# Designing an antibody Fv against a halobacterial output domain-containing protein

The target, a protein from Haloferacales or possibly one domain of it: MTNSKVRDGRVAAQIQRTHVGGYQTSCGTEKPSTAVVLAVAKIIGTDPLALPQLAGTIDPDALDSIITNGDGDAQVTFGYASCDITVTNDKEIRIITNSE

The starting Fv, with its heavy (H:) and light (L:) chains each numbered sequentially: VH: DVQLQESGPSLVKPSQTLSLTCSVTGDSVTSDDWSWIRKFPGNRLEYMGYVDDDGDTDYNPSLKSRISITRDTSKNQYYLDLNSVTTEDTATYYCANGDFNYWGQGTLVTVSA VL: DIVLTQSPATLSVTPGNSVSLSCRASQSVLKYLHWYQQKSHESPRLLIKFVSRSLSGIPSRFSGSGSGTDFTLSINSVETEDFGMYFCQQNYNNLLTFGGGTKLEIK

Co-folded model of the target and the binder:
Amino acid sequence: MTNSKVRDGRVAAQIQRTHVGGYQTSCGTEKPSTAVVLAVAKIIGTDPLALPQLAGTIDPDALDSIITNGDGDAQVTFGYASCDITVTNDKEIRIITNSE
Amino acid sequence: DVQLQESGPSLVKPSQTLSLTCSVTGDSVTSDDWSWIRKFPGNRLEYMGYVDDDGDTDYNPSLKSRISITRDTSKNQYYLDLNSVTTEDTATYYCANGDFNYWGQGTLVTVSA
Amino acid sequence: DIVLTQSPATLSVTPGNSVSLSCRASQSVLKYLHWYQQKSHESPRLLIKFVSRSLSGIPSRFSGSGSGTDFTLSINSVETEDFGMYFCQQNYNNLLTFGGGTKLEIK
Repeated sequence: MTNSKVRDGRVAAQIQRTHVGGYQTSCGTEKPSTAVVLAVAKIIGTDPLALPQLAGTIDPDALDSIITNGDGDAQVTFGYASCDITVTNDKEIRIITNSE
Repeated sequence: DVQLQESGPSLVKPSQTLSLTCSVTGDSVTSDDWSWIRKFPGNRLEYMGYVDDDGDTDYNPSLKSRISITRDTSKNQYYLDLNSVTTEDTATYYCANGDFNYWGQGTLVTVSA
Repeated sequence: DIVLTQSPATLSVTPGNSVSLSCRASQSVLKYLHWYQQKSHESPRLLIKFVSRSLSGIPSRFSGSGSGTDFTLSINSVETEDFGMYFCQQNYNNLLTFGGGTKLEIK
């Protein structure tokens, strides 16, 4: 399985590299806030505990509420740990790293 | 440094299969996604498809009945086959990696009776 | 398909002047919009990825801006080596599409 094939279930948190250098993953069974932290840690190659606290950037409970309870095409875009993060109401996470 | 080079015929007759090779040096063909893009007369660019690091493919729907992209890991090459060509397939064909930061020089293929 | 519409089709400019090239998407592509330069007899060259991130070696006179559906490539103080074609390209979905191009030519 590659970055072009997203699977649900036991591999739902696999991070797929998109063309031109972006990343895409899903929340799987995690809350959006947790999924963001875990995905960024894996992309950067560091321990999640070594990352800045998400709460220092965006309210994690508000993020979770907007994505989980939002109607229509809700999405939230924010900067975190030198990445641009977009989370959409279908619980997809798109990540663009700011480092080359 | 990664380098890509297209090779193949410059002239193909209508109804035949257009077959091109992209030779990759400086990286393994299994380490990236590898794409084909073409540029028509009049400067229109069209993404054709790719083969990924697992060997799986994704194709532009407009070409899906006629296109095949394959690779040979032992030769470090990947290939384009476009079946049943017409004069509308006349274009400069480029190979490129998945990030589109490495491109071949391009090869002009003319489809003419 | 996501259609990218570039305007103008041709832009005539005297070296030293500044220009802006427009790319509009038929639906939002977020920041998944990239700019290429193609000079005569050369392959496309990726200039800017993700709207505003210049690749290494790209002159600082090139900059990008925008988001969603409206994007701009700006070239401050155009130089003679800048003439050629400019394309935008999106990768918001798996069917990557390019704009029709803007030709930058000497006035």

All structures and outcomes here are model predictions, and none comes from an experiment.

## H:D33→G/L:Y32→N

The first variant replaces H:D33, in CDR-H1, with glycine and L:Y32, in CDR-L1, with asparagine. The aspartate has no lasting contact with the target, while the tyrosine rests against target residues R94 and I96 (from here on, residues without a prefix are the target's).

The variant ranks lower than the starting design, which remains the running best. It cannot be placed on the target reliably, so there are no new contacts to inspect. A small, polar asparagine probably cannot cover I96 and the long stem of R94 as a ring does, though the glycine could also contribute by loosening its loop.

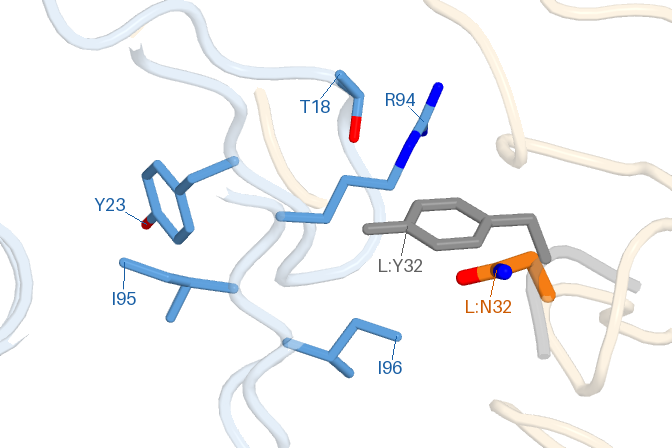
L:Y32→N near R94, I95 and I96, with the old side chain in gray, the new one in orange and the target's residues in blue. The close-ups each come from a single predicted structure, whose polar contacts are dashed; the text counts only contacts that most of the models share.

## L:F50→Y/L:R53→L

Both replacements fall in CDR-L2. L:F50 lies against G21 and I96. L:R53 forms a salt bridge with D84 and hydrogen bonds with N98 and the backbone of T97.

The result is a predicted loss, and the pair is dropped. How this variant would sit is uncertain. Leucine can make none of the arginine's polar interactions, and tyrosine brings a hydroxyl to a largely nonpolar contact, so either could be responsible.

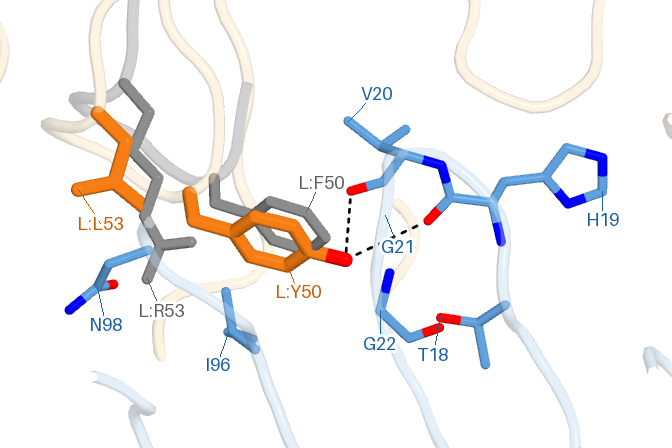
L:F50→Y/L:R53→L, with target residues T18 through G22, I96 and N98.

## L:Y92→W

In CDR-L3, L:Y92 leans on R94 and also hydrogen bonds to it through its own backbone. This variant swaps the tyrosine for tryptophan.

The replacement is predicted to stabilize the complex, and the variant becomes the running best. L:W92 keeps both interactions with R94 and also reaches T86. The larger ring system likely helps by covering more of the target's strand surface. The salt bridge between L:R53 and D84 disappears, yet the design still comes out ahead.

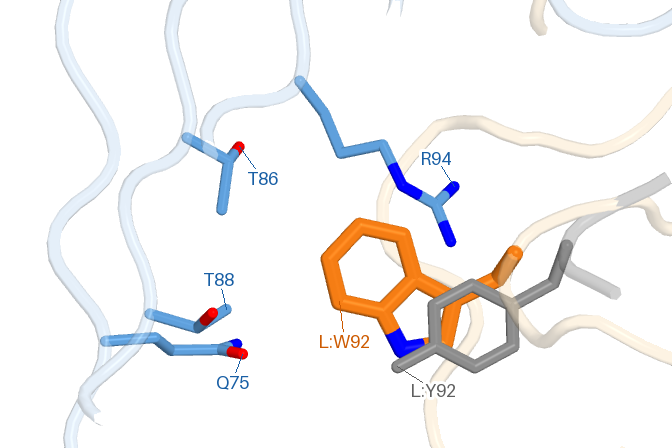
L:Y92→W beside Q75, T86, T88 and R94.

## H:Y50→L/L:L96→N

H:Y50 in CDR-H2 and L:L96 in CDR-L3 both press against H19, one from each chain. They become leucine and asparagine, respectively.

Together they bring a predicted loss, and neither is kept. No dependable binding geometry emerges. Losing an aromatic ring on one side and a greasy side chain on the other plausibly leaves the histidine less snugly enclosed, but the two effects cannot be separated.

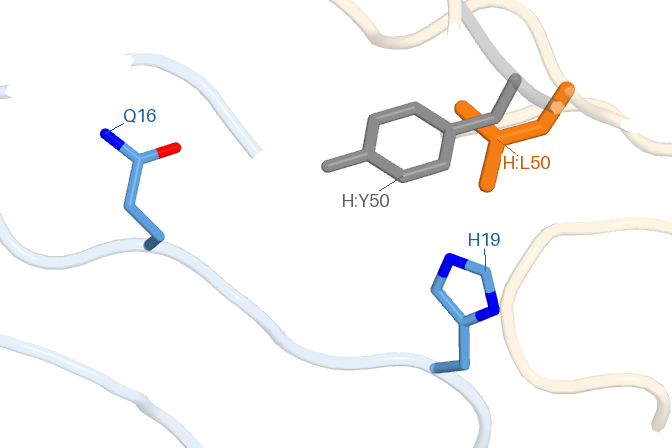
H:Y50→L, shown with Q16 and H19.

## H:T57→A

H:T57 belongs to CDR-H2 but makes no consistent contact with the target. Here it is trimmed to alanine.

The variant ranks about level with the running best, so the threonine stays. Alanine does not engage the target either. Belonging to a CDR does not necessarily make a residue part of the interface.

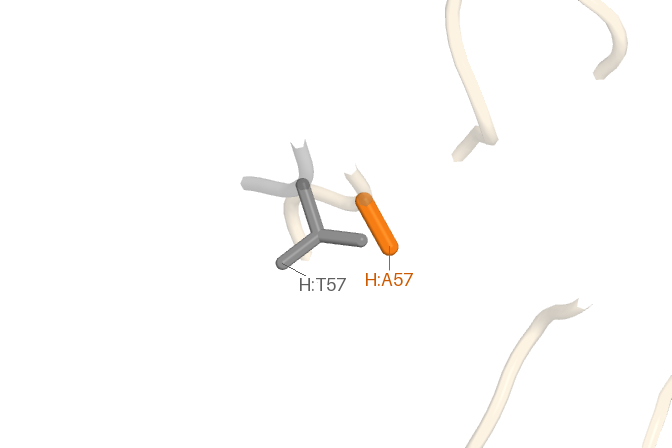
H:T57→A, with no target residue near enough to be drawn.

## L:K31→R

In the running best, L:K31 of CDR-L1 forms a salt bridge with D84. Arginine keeps the positive charge and carries it on a broader, flatter group.

This replacement is predicted to destabilize the complex and is set aside. The binder's position becomes uncertain, and the known contacts do not explain why, since arginine can also pair with aspartate. Size or geometry may matter here as well as charge.

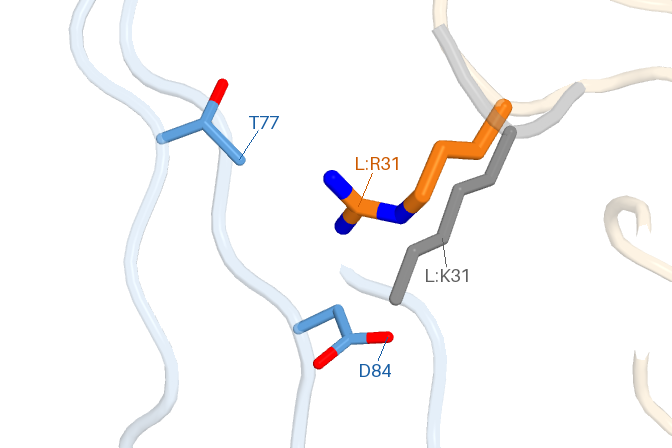
L:K31→R next to T77 and D84.

## H:S31→D/L:W92→M

H:S31, in CDR-H1, hydrogen bonds to R17 through its backbone and becomes aspartate. L:W92, which covers T86 and R94 and has its own backbone hydrogen bond to R94, becomes methionine.

The pair ranks lower, leaving the running best unchanged, and the modelled arrangement is too doubtful to read. An aspartate near R17 looks reasonable on charge alone. The flexible methionine, which lacks tryptophan's flat face, is the more obvious suspect, although this variant does not isolate it.

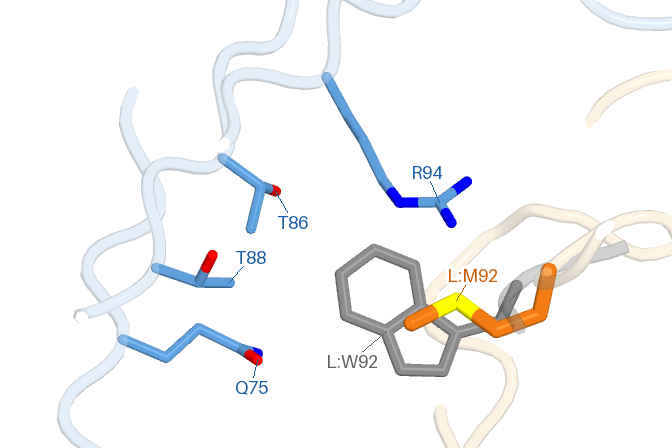
L:W92→M, with Q75, T86, T88 and R94 around it.

## H:D32→Q

H:D32, also in CDR-H1, only grazes R17. Glutamine removes its charge and lengthens the side chain.

There is essentially no predicted change, and the aspartate is retained. H:Q32 has no persistent target contact. The original contact was presumably too marginal in this design for its removal to matter.

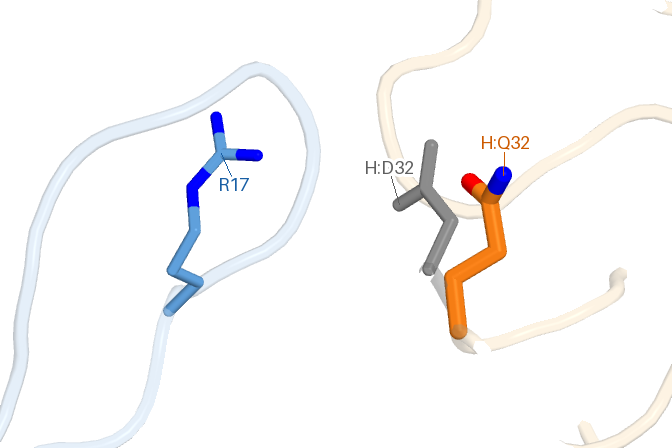
H:D32→Q alongside R17.

## L:Y32→A/L:R53→N

In the running best, L:Y32 sits against I96 and L:R53 hydrogen bonds to the backbone of T97. This variant shortens both, to alanine and asparagine.

The predicted loss is large, and the variant is discarded with no trustworthy placement on the target. Alanine would leave I96 less covered, and asparagine may be too short to reach T97. Both variants that remove the ring at L:32 have lost ground, which suggests it matters, though each also carries another replacement.

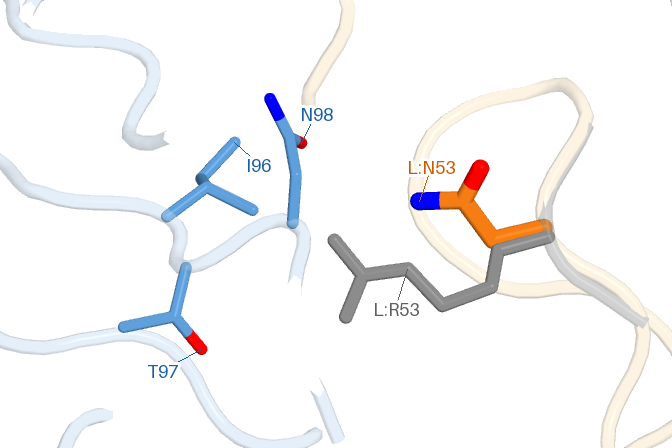
L:R53→N near I96, T97 and N98, with the variant laid onto the earlier design's pose.

## H:D33→Q/L:N91→H

H:D33, which by this stage brushes R17, becomes glutamine. L:N91 in CDR-L3, which hydrogen bonds to the backbone of H19, becomes histidine.

This variant ranks far lower and is not carried forward. Its docking is unresolved. A hydrogen bond to the target's backbone demands a particular distance and angle, which a bulkier histidine may be unable to meet. The lost negative charge near R17 could also play a part.

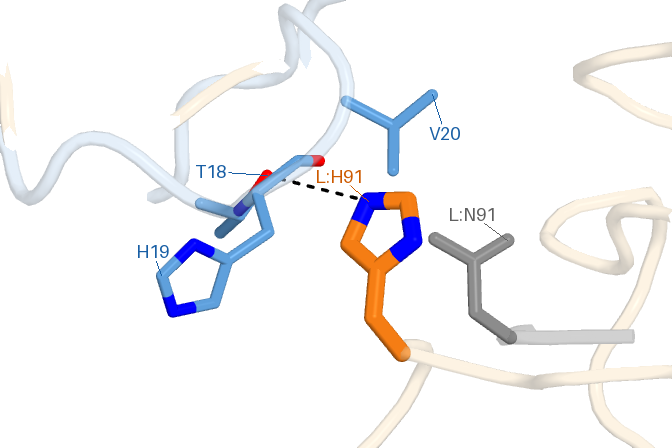
L:N91→H beside T18, H19 and V20.

## L:W92→Q

Here L:W92 alone is replaced, with glutamine. The tryptophan lies across T86 and R94, and its backbone hydrogen bonds to R94.

The replacement is predicted to destabilize the complex severely, so tryptophan stays. No convincing pose is found. Glutamine has the same backbone groups, which points to the side chain as the cause. A broad aromatic face would explain the whole series at this position: tryptophan ranks above tyrosine, while the glutamine and methionine variants both fall below tryptophan.

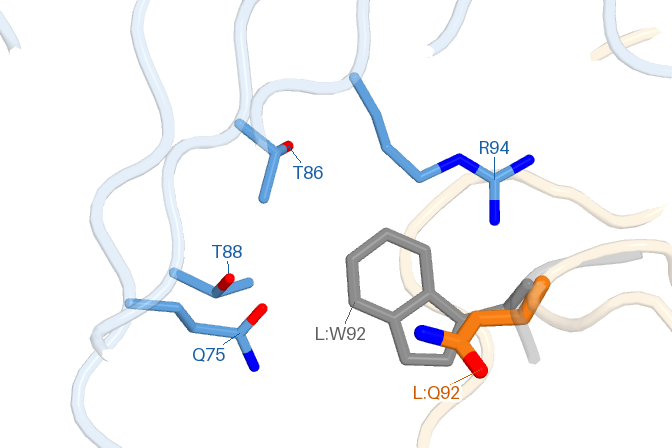
L:W92→Q, shown with Q75, T86, T88 and R94.

## H:S35→D/L:R53→H

H:S35, in CDR-H1, makes only glancing contact with H19 and becomes aspartate. L:R53, with its hydrogen bond to the backbone of T97, becomes histidine.

The pair delivers a large predicted gain and becomes the running best. H:D35 hydrogen bonds to H19, and L:H53 rests against E100. Elsewhere, H:D33 now contacts H19, and L:K49 regains a salt bridge with E100 that was present in the starting design.

A carboxylate is a good acceptor for a histidine NH, so H:D35 offers an appealing explanation, but the credit belongs to the pair. The result also shows that arginine is not essential at L:53, despite the losses of the leucine and asparagine variants.

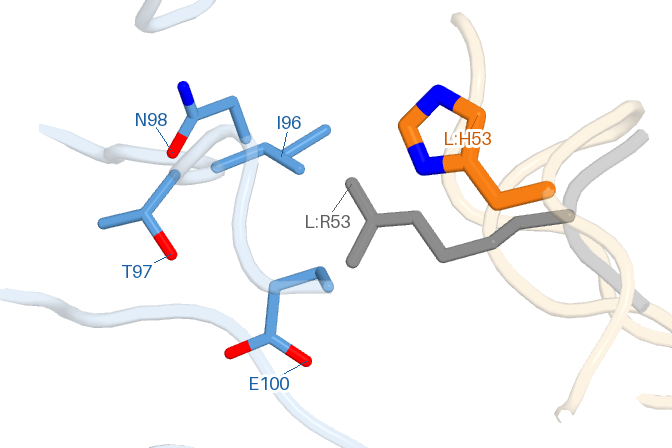
L:R53→H near I96, T97, N98 and E100.

## L:F50→L

L:F50 now touches G21, I96 and E100. Leucine keeps the position hydrophobic but is smaller and branched.

The variant ranks far below the running best, and phenylalanine is retained. The model cannot settle on how it binds. Glycine has no side chain, so a flat ring can lie close to the backbone at G21, a fit that leucine probably cannot copy. The earlier tyrosine variant kept the ring and still ranked lower, but it added a hydroxyl and also changed L:R53.

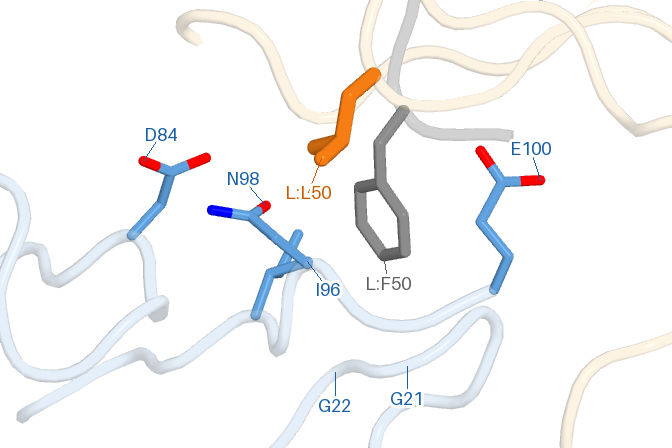
L:F50→L, with nearby residues including G21, G22, I96 and E100.

## H:G98→F/L:L95→P

H:G98, in CDR-H3, forms a backbone-to-backbone hydrogen bond with V20 and becomes phenylalanine. L:L95, in CDR-L3, has no regular target contact and becomes proline.

The outcome is a predicted gain, making this the running best. H:F98 preserves the bond to V20 and lays its ring along R17, T18 and H19, while L:P95 stays clear of the target. Around them, H:D32 gains a salt bridge with R17, H:Y47 meets H19 and L:F50 reaches V20. In exchange, H:D33 loses touch with H19, H:F100 with V20 and L:H53 with E100.

The ring likely fills space that glycine left empty. Proline may also help by stiffening its loop, and neither replacement is tested alone.

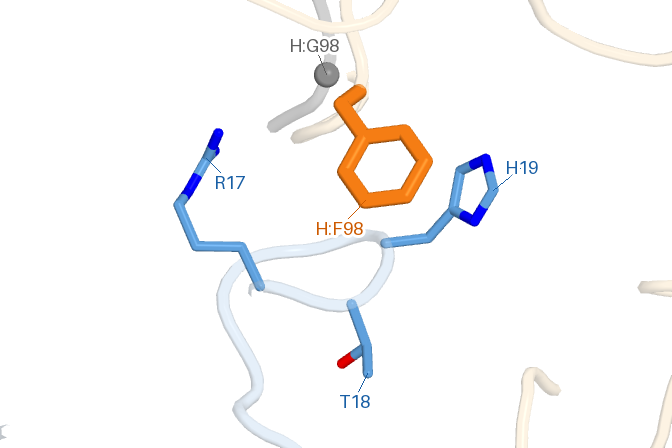
H:G98→F beside R17, T18 and H19.

## H:D35→L/H:D99→V

Two aspartates become hydrophobic residues. H:D35 hydrogen bonds to H19, while H:D99, in CDR-H3, forms a salt bridge with R17 and a hydrogen bond to the backbone of G21.

A large predicted loss follows, and both aspartates stay. The binder shifts on the target: H:L35 has no stable contact, and H:V99 sits against H19 and V20. H19 trades H:Y47 and H:Y50 for L:H34 and L:L46, L:K49 hydrogen bonds to the backbone of V20, and H:D32 loses its salt bridge with R17. The new contacts apparently cannot make up for the polar interactions that held this stretch of the target in place.

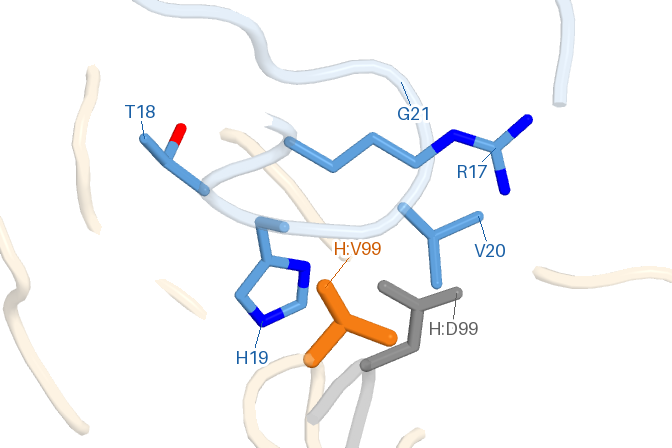
H:D99→V, with target residues R17 through G21.

## What this target wants from a binder

The best design overall carries H:S35→D/H:G98→F/L:R53→H/L:Y92→W/L:L95→P. It ranks far higher than the start, and its interface is predicted with moderate confidence.

Its sequence: VH: DVQLQESGPSLVKPSQTLSLTCSVTGDSVTSDDWDWIRKFPGNRLEYMGYVDDDGDTDYNPSLKSRISITRDTSKNQYYLDLNSVTTEDTATYYCANFDFNYWGQGTLVTVSA VL: DIVLTQSPATLSVTPGNSVSLSCRASQSVLKYLHWYQQKSHESPRLLIKFVSHSLSGIPSRFSGSGSGTDFTLSINSVETEDFGMYFCQQNWNNPLTFGGGTKLEIK

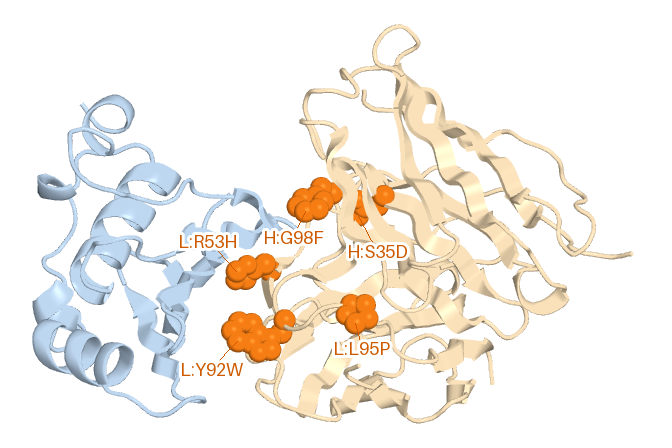
The whole final complex, with the target in pale blue, the binder in pale orange and the side chains that differ from the start as orange spheres.

The predictions favor a binder that encloses H19 with both nonpolar and polar partners. H:Y47, H:Y50, H:F98, H:F100 and L:L96 surround it, while H:D35 hydrogen bonds to it and L:N91 to its backbone. Nearby, R17 pairs with the acidic H:D32 and H:D99, and backbone hydrogen bonds hold V20 and G21.

On the neighboring surface, the predictions favor aromatic side chains: tryptophan at L:92 over T86 and R94, tyrosine at L:32 against R94 and I96, and phenylalanine at L:50 across V20, G21, G22 and I96. The clearest evidence is at L:92 and L:50, where single replacements were tested. Lysine is preferred to arginine at L:31, opposite D84, and histidine at L:53 ends up hydrogen bonded to N98.

The changes to avoid, according to these predictions, are replacing those aromatic rings with smaller or flexible side chains and making H:D35 and H:D99 hydrophobic together. H:57 tolerates alanine, and H:32 tolerates glutamine in a design where its salt bridge has not yet formed.